Researcher: The starting design is a nanobody against mammalian cytochrome c oxidase assembly factor 6 homolog.

Target: MAAPSMKERQACWGARDLYWRCLDDNAEDAARCQKLRSSFEASCPQQWIKYFDKRRDYLKFKEKFEAGGFQSSQSTENS

Nanobody: QVQLQQSGGGLVQAGGSLRLSCAASGRTDGIIAIGWFRQAPGKEREFVGGINLTEDTITYADSVRGRFTISRDDAKATVYLQMNSLKPEDTAVYYCATSNEFGDIRRPSTYSIWGQGTQVTVSS

Folding the sequences together gives this model.
């Protein structure tokens, strides 16, 4: 079995985006997004699902880091 | 199991071009990334460029950016490295590799399956 075709990749990305949008809209509450999670899992290779889950975790961590004061040691702000 | 068969390579004068091929067979549906690496005598294996299939993105090492191009033919399950404006410093054994795991695509340790290598020699 070759790597997923462009059509298969596009279907996987689409299902991922719907699931991620649902998480964005529901404060990351996966329980509210189970139907879309199932579609995502059905549309993507298993290794890609693992990759995307880790990538979303990374992106959410990066978002909090930048918002939450990444300048703790090098800040020039006095107040 | 994924198997990688490399082809291309050889001897070329400085300023010339070569195209390397890396054909994948077997269970390829879980591949996350495909990378090109090279190793000159007495040096560590270094990243040349790679494709992250899950992001549809291509990354190049600074030393080859603008001179090398990565492309793929999904129907043939083959990735190509087009090498233009070759320099003697590009002389090395070139390897393609695949990864099924999340990781930094620039690091050799991210990759579990490697091609057999092909020699590229650029004469001055």
């Amino acid at each position: 079995m070759a790597a997923p075709s462009m059509k298969e990749r596009q279907a996987c990305w689409g299902a991922r985006d719907l699931y991620w949008r649902c998480l964005d809209d529901n404060a990351e509450d996966a329980a509210r997004c189970q139907k879309l999670r199932s579609s995502f899992e059905a549309s993507c290779p298993q290794q890609w699902i693992k990759y995307f889950d880790k990538r979303r975790d990374y992106l959410k961590f990066k978002e909090k880091f930048e918002a939450g004061g990444f300048q703790s040691s090098q800040s020039t702000e006095n107040s | 199991q994924v198997q990688l068969q490399q082809s291309g390579g050889g001897l070329v004068q400085a300023g010339g071009s070569l195209r390397l091929s890396c054909a994948a067979s077997g269970r390829t549906d879980g591949i996350i990334a495909i990378g090109w690496f090279r190793q000159a005598p007495g040096k560590e294996r270094e990243f040349v460029g790679g494709i992250n299939l899950t992001e549809d993105t291509i990354t190049y090492a600074d030393s080859v950016r603008g001179r090398f191009t990565i492309s793929r033919d999904d129907a043939k399950a083959t990735v190509y490295l087009q090498m233009n404006s070759l320099k003697p410093e590009d002389t090395a054994v070139y390897y393609c590799a695949t990864s099924n795991e999340f990781g930094d695509i620039r690091r050799p340790s991210t990759y579990s399956i490697w091609g057999q290598g092909t020699q590229v020699t650029v004469s001055s």

Numbering runs sequentially along each chain, with no antibody scheme. How does the nanobody sit?

Modeller: Every structure and outcome here comes from computational prediction of the interface, not from measurement. In CDR1, T28 hydrogen-bonds to the backbone of target A2, the I31 backbone bonds to target W48, and I32 lies against target Q47, W48 and Y51. CDR2 meets a helical face bearing target W13, W48, Y51, F52 and R55, and F102 in CDR3 rests on target Y51 and R55. Framework D74 forms a salt bridge with target R9, which also lies near the like charge of binder R72.

Researcher: Where does D29R, in CDR1, land relative to the starting design?

Modeller: Above it in the predictions, so it becomes the reference, the best design so far. The aspartate only grazes the target, whereas arginine packs against target P4 and P45. Its longer side chain probably reaches proline rings that aspartate cannot cover.

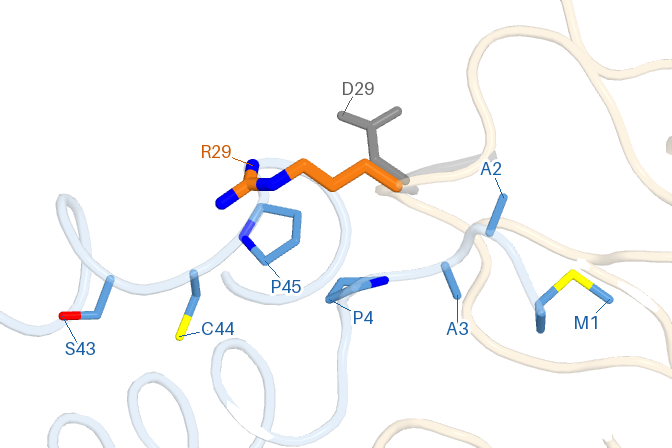
D29R near target P4 and P45, with the old side chain gray, the new one orange and target residues blue. Here and below, any dashes link polar atoms that lie close in one sampled model; the text follows the consensus of the predictions, so the two can differ.

Researcher: Would G30V, next door, be preferred over the reference?

Modeller: No, the reference is predicted to bind better. G30 just brushes target P45, Q47 and W48, and valine yields no reliable pose. The loop may need glycine's compactness or backbone freedom.

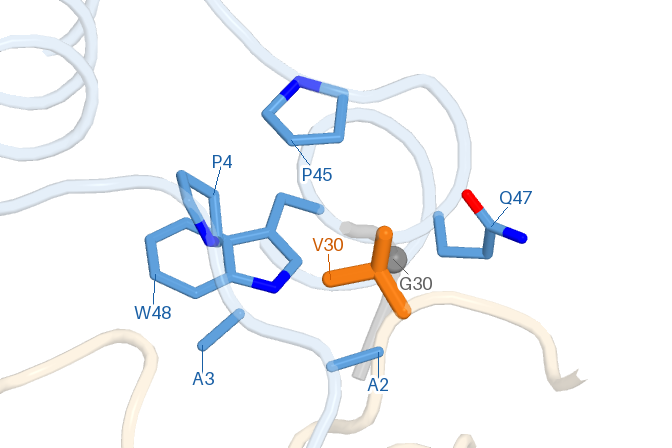
G30V beside target P45, Q47 and W48.

Researcher: Would T28R/L53E/D56N/F102L, spanning all three CDRs, leave binding unaffected?

Modeller: No, predicted binding drops sharply. The original residues touch target A2, W48, W13 and the Y51/K54/R55 patch, respectively. The variant has no dependable placement, and no single substitution can be blamed.

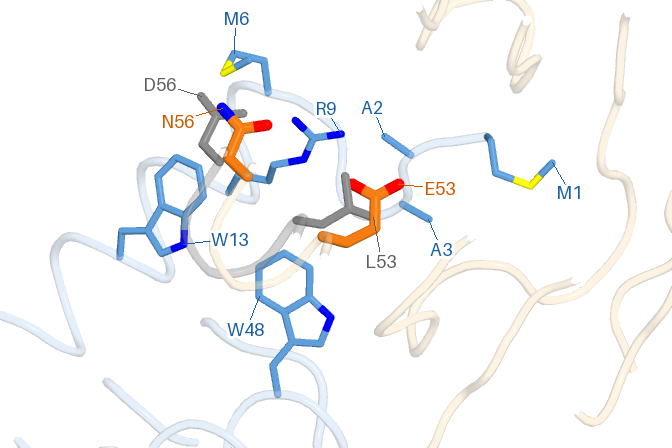
L53E/D56N near target R9, W13 and W48.

Researcher: How does T54G, in CDR2, compare with the reference?

Modeller: It is predicted to fall below it. Binder T54 nestles against target W48, Y51 and F52 while its backbone hydrogen-bonds to target W13. With glycine the pose is uncertain, perhaps because the aromatic rings lose their packing partner and the loop loosens.

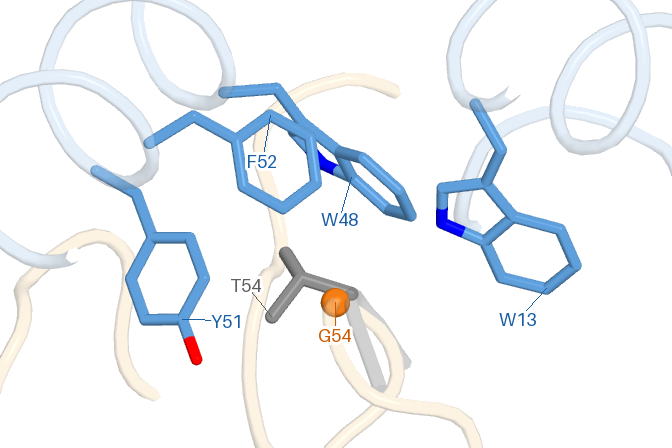
T54G among target W13, W48, Y51 and F52.

Researcher: Would R29Y/G30W/L53M/T54W engage the target better?

Modeller: No, the reference is expected to bind far better. These positions face the target's P4, P45 and aromatic cluster, and the variant finds no convincing pose. Three new aromatic side chains could crowd the interface, but their effects cannot be separated.

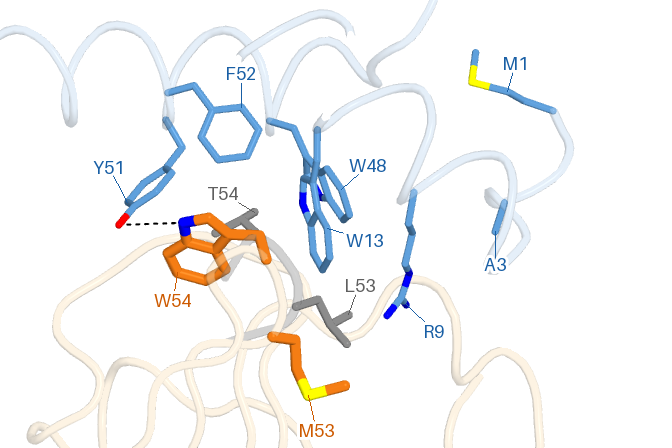
L53M/T54W near target W13, W48, Y51 and F52.

Researcher: Is binding indifferent to T54D?

Modeller: No, it falls steeply in the model. No trustworthy pose emerges. Aspartate would put a charge where threonine meets the target's aromatic rings, and shedding water there is probably costly.

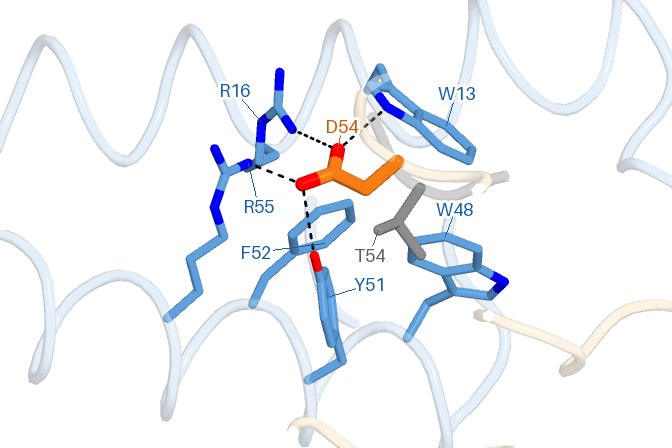
T54D facing target W48, Y51 and F52.

Researcher: Where does E55P, in CDR2, land?

Modeller: Far below the reference, by prediction. Binder E55 hydrogen-bonds to target Y51 and forms a salt bridge with target R55. Proline can supply neither side-chain interaction and restricts the backbone, which may be why the pose is unresolved.

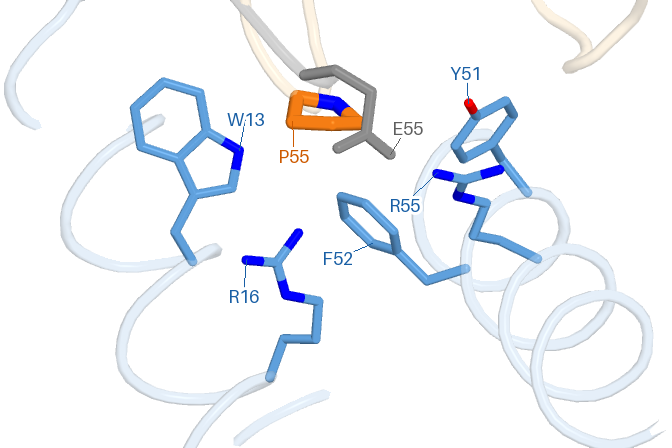
E55P laid onto the earlier design's pose, near target Y51 and R55.

Researcher: Would T54I be preferred?

Modeller: No, the reference has the better predicted binding. Isoleucine still touches target W48, Y51 and F52, but the backbone bond to target W13 disappears. Binder L53 also loses target W48, and binder D56 loses target W13. The extra bulk seems to hold the loop away.

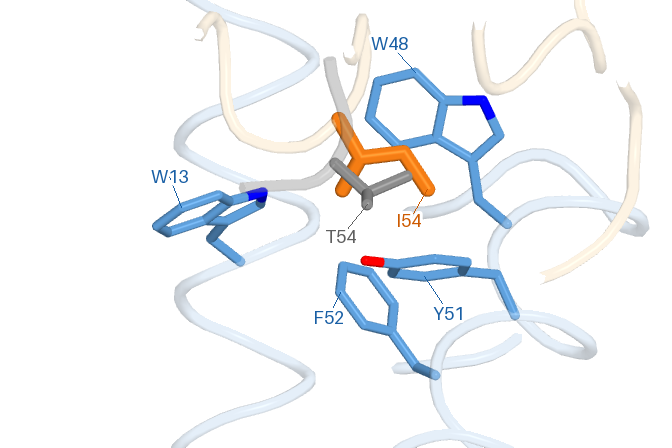
T54I against target W13, W48, Y51 and F52.

Researcher: Does E55G leave binding as it is?

Modeller: No, computed binding drops. Glycine gives up both the bond to target Y51 and the salt bridge to target R55, and only skims target W13. Binder L53 also comes off target W48. Those polar links appear to help seat CDR2.

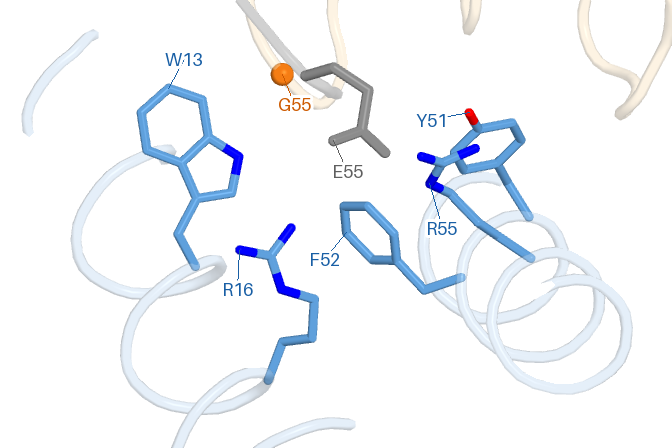
E55G near target W13, Y51 and R55.

Researcher: Where does F102Y, in CDR3, stand?

Modeller: Above the reference in the model, and it is carried forward. Tyrosine keeps the ring's packing on target Y51, K54 and R55 and adds a hydrogen bond to that arginine. The hydroxyl plausibly suits this spot, where an aromatic surface meets charged side chains.

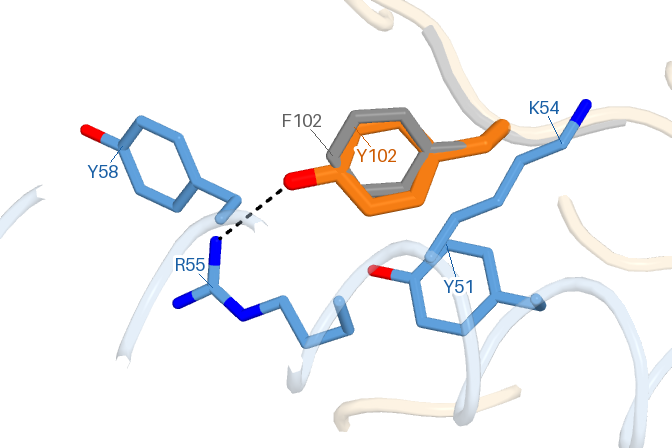
F102Y beside target Y51, K54, R55 and Y58.

Researcher: Would D56L, in CDR2, be favored over this reference?

Modeller: No, neither is predicted to bind better, so the reference stays. Aspartate touches target W13, while leucine also reaches target M6 and R9. The binder's L53 backbone gains a bond to target R9, and I32 gains packing on target W48. However, binder T28, L53 and T54 lose contacts with target A3, W48 and Y51, respectively, so gains and losses may cancel.

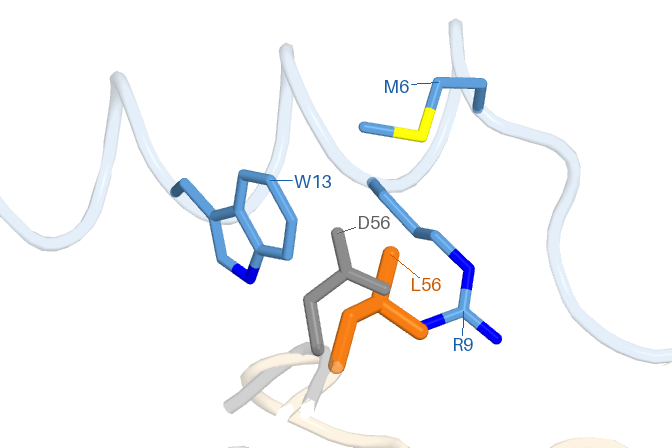
D56L beside target M6, R9 and W13.

Researcher: Would R29D make no difference to binding?

Modeller: It would lower predicted binding. Packing on target P4 and P45 dwindles to glancing contact, and binder I32 gaining target W48 apparently does not compensate. This agrees with the first step.

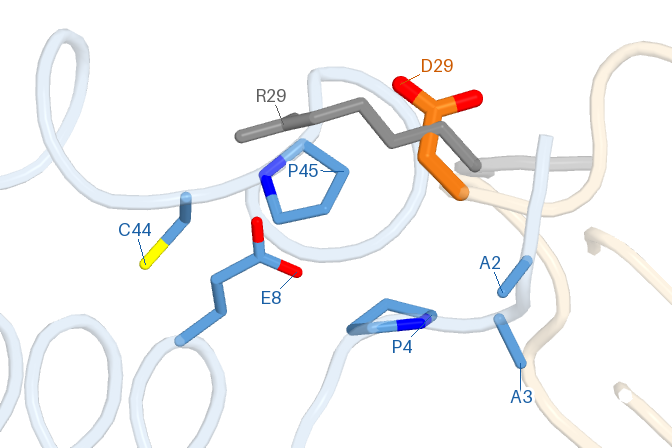
R29D near target P4 and P45.

Researcher: Where does N52W, in CDR2, land?

Modeller: Far below the reference in the predictions. Binder N52 hydrogen-bonds to target Y51, and tryptophan leaves no credible pose. A large ring probably cannot fit where the small amide makes that bond.

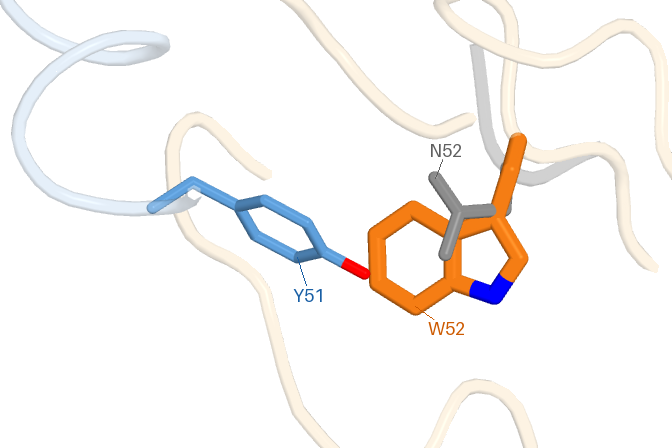
N52W laid onto the earlier design's pose, beside target Y51.

Researcher: Would T54L be preferred for engaging the target?

Modeller: No, the reference is modelled as binding far better. Here threonine bonds to target Y51 as well as W13 and packs into the aromatic cluster. Leucine gives no settled pose. As with isoleucine, a larger hydrophobic side chain seems hard to accommodate.

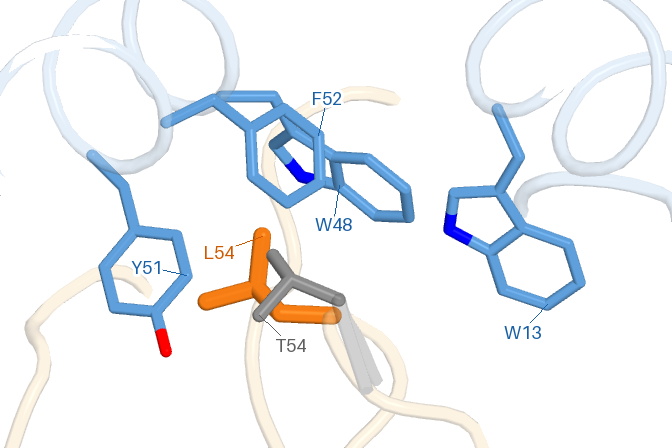
T54L among target W13, W48, Y51 and F52.

Researcher: Is it true that E55Y would leave binding unchanged?

Modeller: No, a large drop is predicted. Glutamate packs on and bonds to target Y51 and pairs with target R55, whereas the tyrosine variant cannot be placed reliably. Lost charge and added bulk may both contribute.

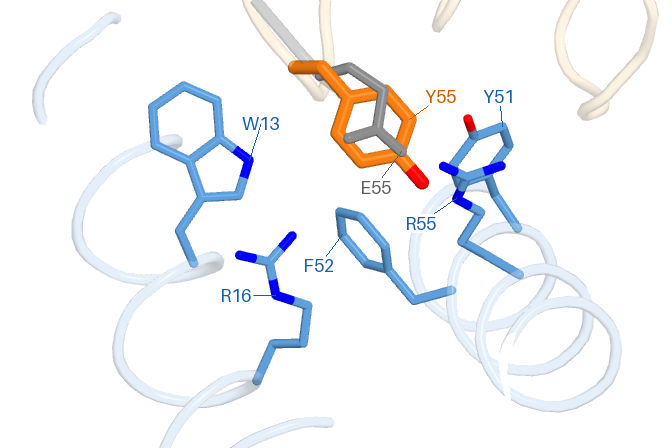
E55Y laid onto the earlier design's pose, near target Y51 and R55.

Researcher: How does T54A compare?

Modeller: It comes out ahead in the predictions and becomes the reference. Alanine gives up the hydrogen bond to target Y51 but keeps the backbone bond to target W13 and the packing on target W48, Y51 and F52. Binder I32 trades target Q47 for W48. A methyl group seems enough for this niche, with glycine offering too little and the larger replacements too much bulk or charge.

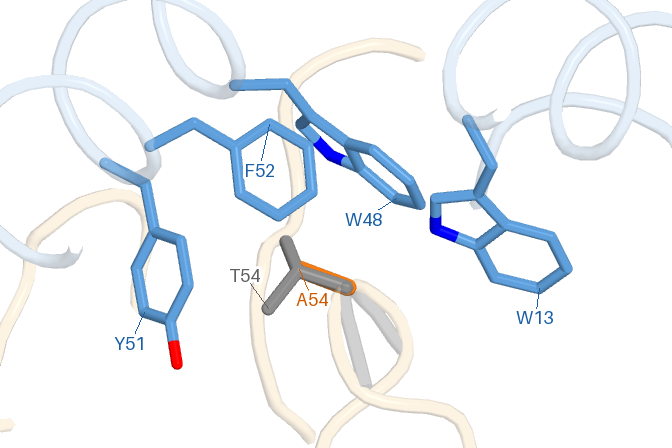
T54A among target W13, W48, Y51 and F52.

Researcher: Would E55M be chosen over the reference?

Modeller: No, predicted binding is better with glutamate. Methionine lies against target Y51 and R55 but makes neither the hydrogen bond nor the salt bridge, and binder Y102 loses its bond to target R55. Similar length apparently cannot replace the carboxylate.

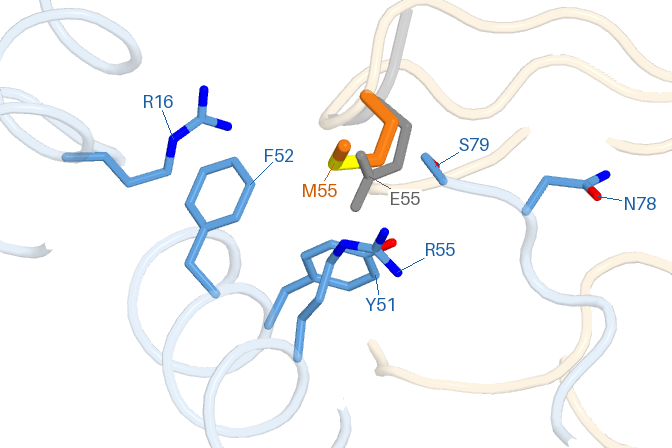
E55M beside target Y51, F52 and R55.

Researcher: With alanine at binder position 54, would D56L leave binding unaffected?

Modeller: Yes, predicted binding is essentially unaffected, and the reference stands. Leucine again extends from target W13 to M6 and R9. Binder L53 and D74 gain backbone bonds to target R9 and A3, and binder E55 reaches target F52. Against that, binder T28, R29 and L53 lose packing on target A2, P45 and W48, respectively. It looks like another even trade.

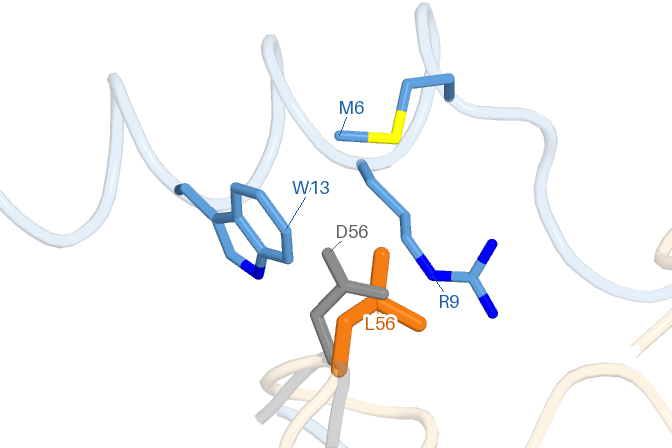
D56L against target M6, R9 and W13.

Researcher: Where does R29D/I34T/D56L/I58T land?

Modeller: Above the reference in the model, so all four are kept. The pose shifts, and D29 packs on target M1 and P4, where arginine covered P4 and P45. L56 spans target M6, R9 and W13, with the same gains at binder L53, E55 and D74 as in the previous step, while binder T28 and L53 lose their packing on target A2 and W48.

Binder positions 34 and 58 make no steady target contact before or after, though they might influence loop shape. On earlier references R29D alone was worse and D56L alone was neutral, so the contacts do not explain the gain, and it belongs to the combination.

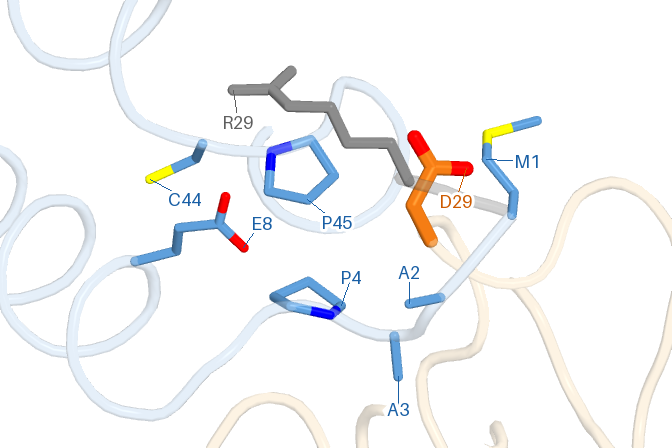
R29D near target M1, P4 and P45.

Researcher: Which design is best overall?

Modeller: This last one, with a confidently modelled interface and far better predicted binding than the start. It carries I34T/T54A/D56L/I58T/F102Y, and position 29 is back to aspartate.

Final design: QVQLQQSGGGLVQAGGSLRLSCAASGRTDGIIATGWFRQAPGKEREFVGGINLAELTTTYADSVRGRFTISRDDAKATVYLQMNSLKPEDTAVYYCATSNEYGDIRRPSTYSIWGQGTQVTVSS

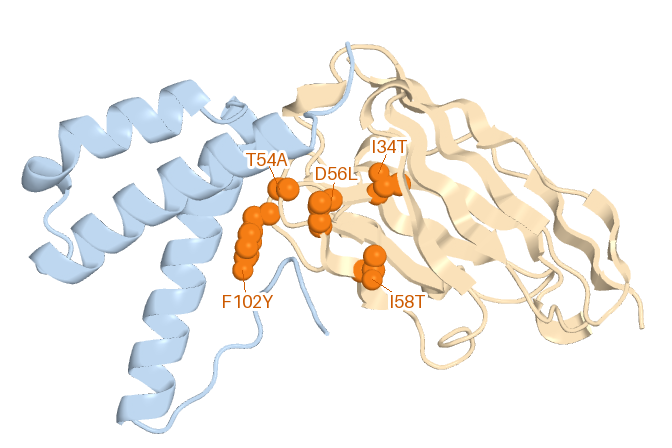
The final complex, target pale blue and binder pale orange, with side chains that differ from the start as orange spheres.

Researcher: What does this target want from a binder?

Modeller: The predictions favor a close fit of CDR2 to the target's aromatic cluster. That means alanine at binder position 54, against target W48, Y51 and F52, with its backbone bonded to target W13. They favor polar partners around it: binder N52 for target Y51, binder E55 for target Y51 and R55, and tyrosine at 102 packing alongside. Binder I31 and I32 hold target W48, and binder D74 pairs with target R9 throughout the move from start to finish.

Binder positions 29 and 56 depend on context. Arginine beats aspartate at 29 as a single substitution, yet aspartate with leucine at 56 features in the best combination. The predictions disfavor valine at binder position 30, tryptophan at 52, glycine, aspartate or bulky side chains at 54, and losing the glutamate at 55.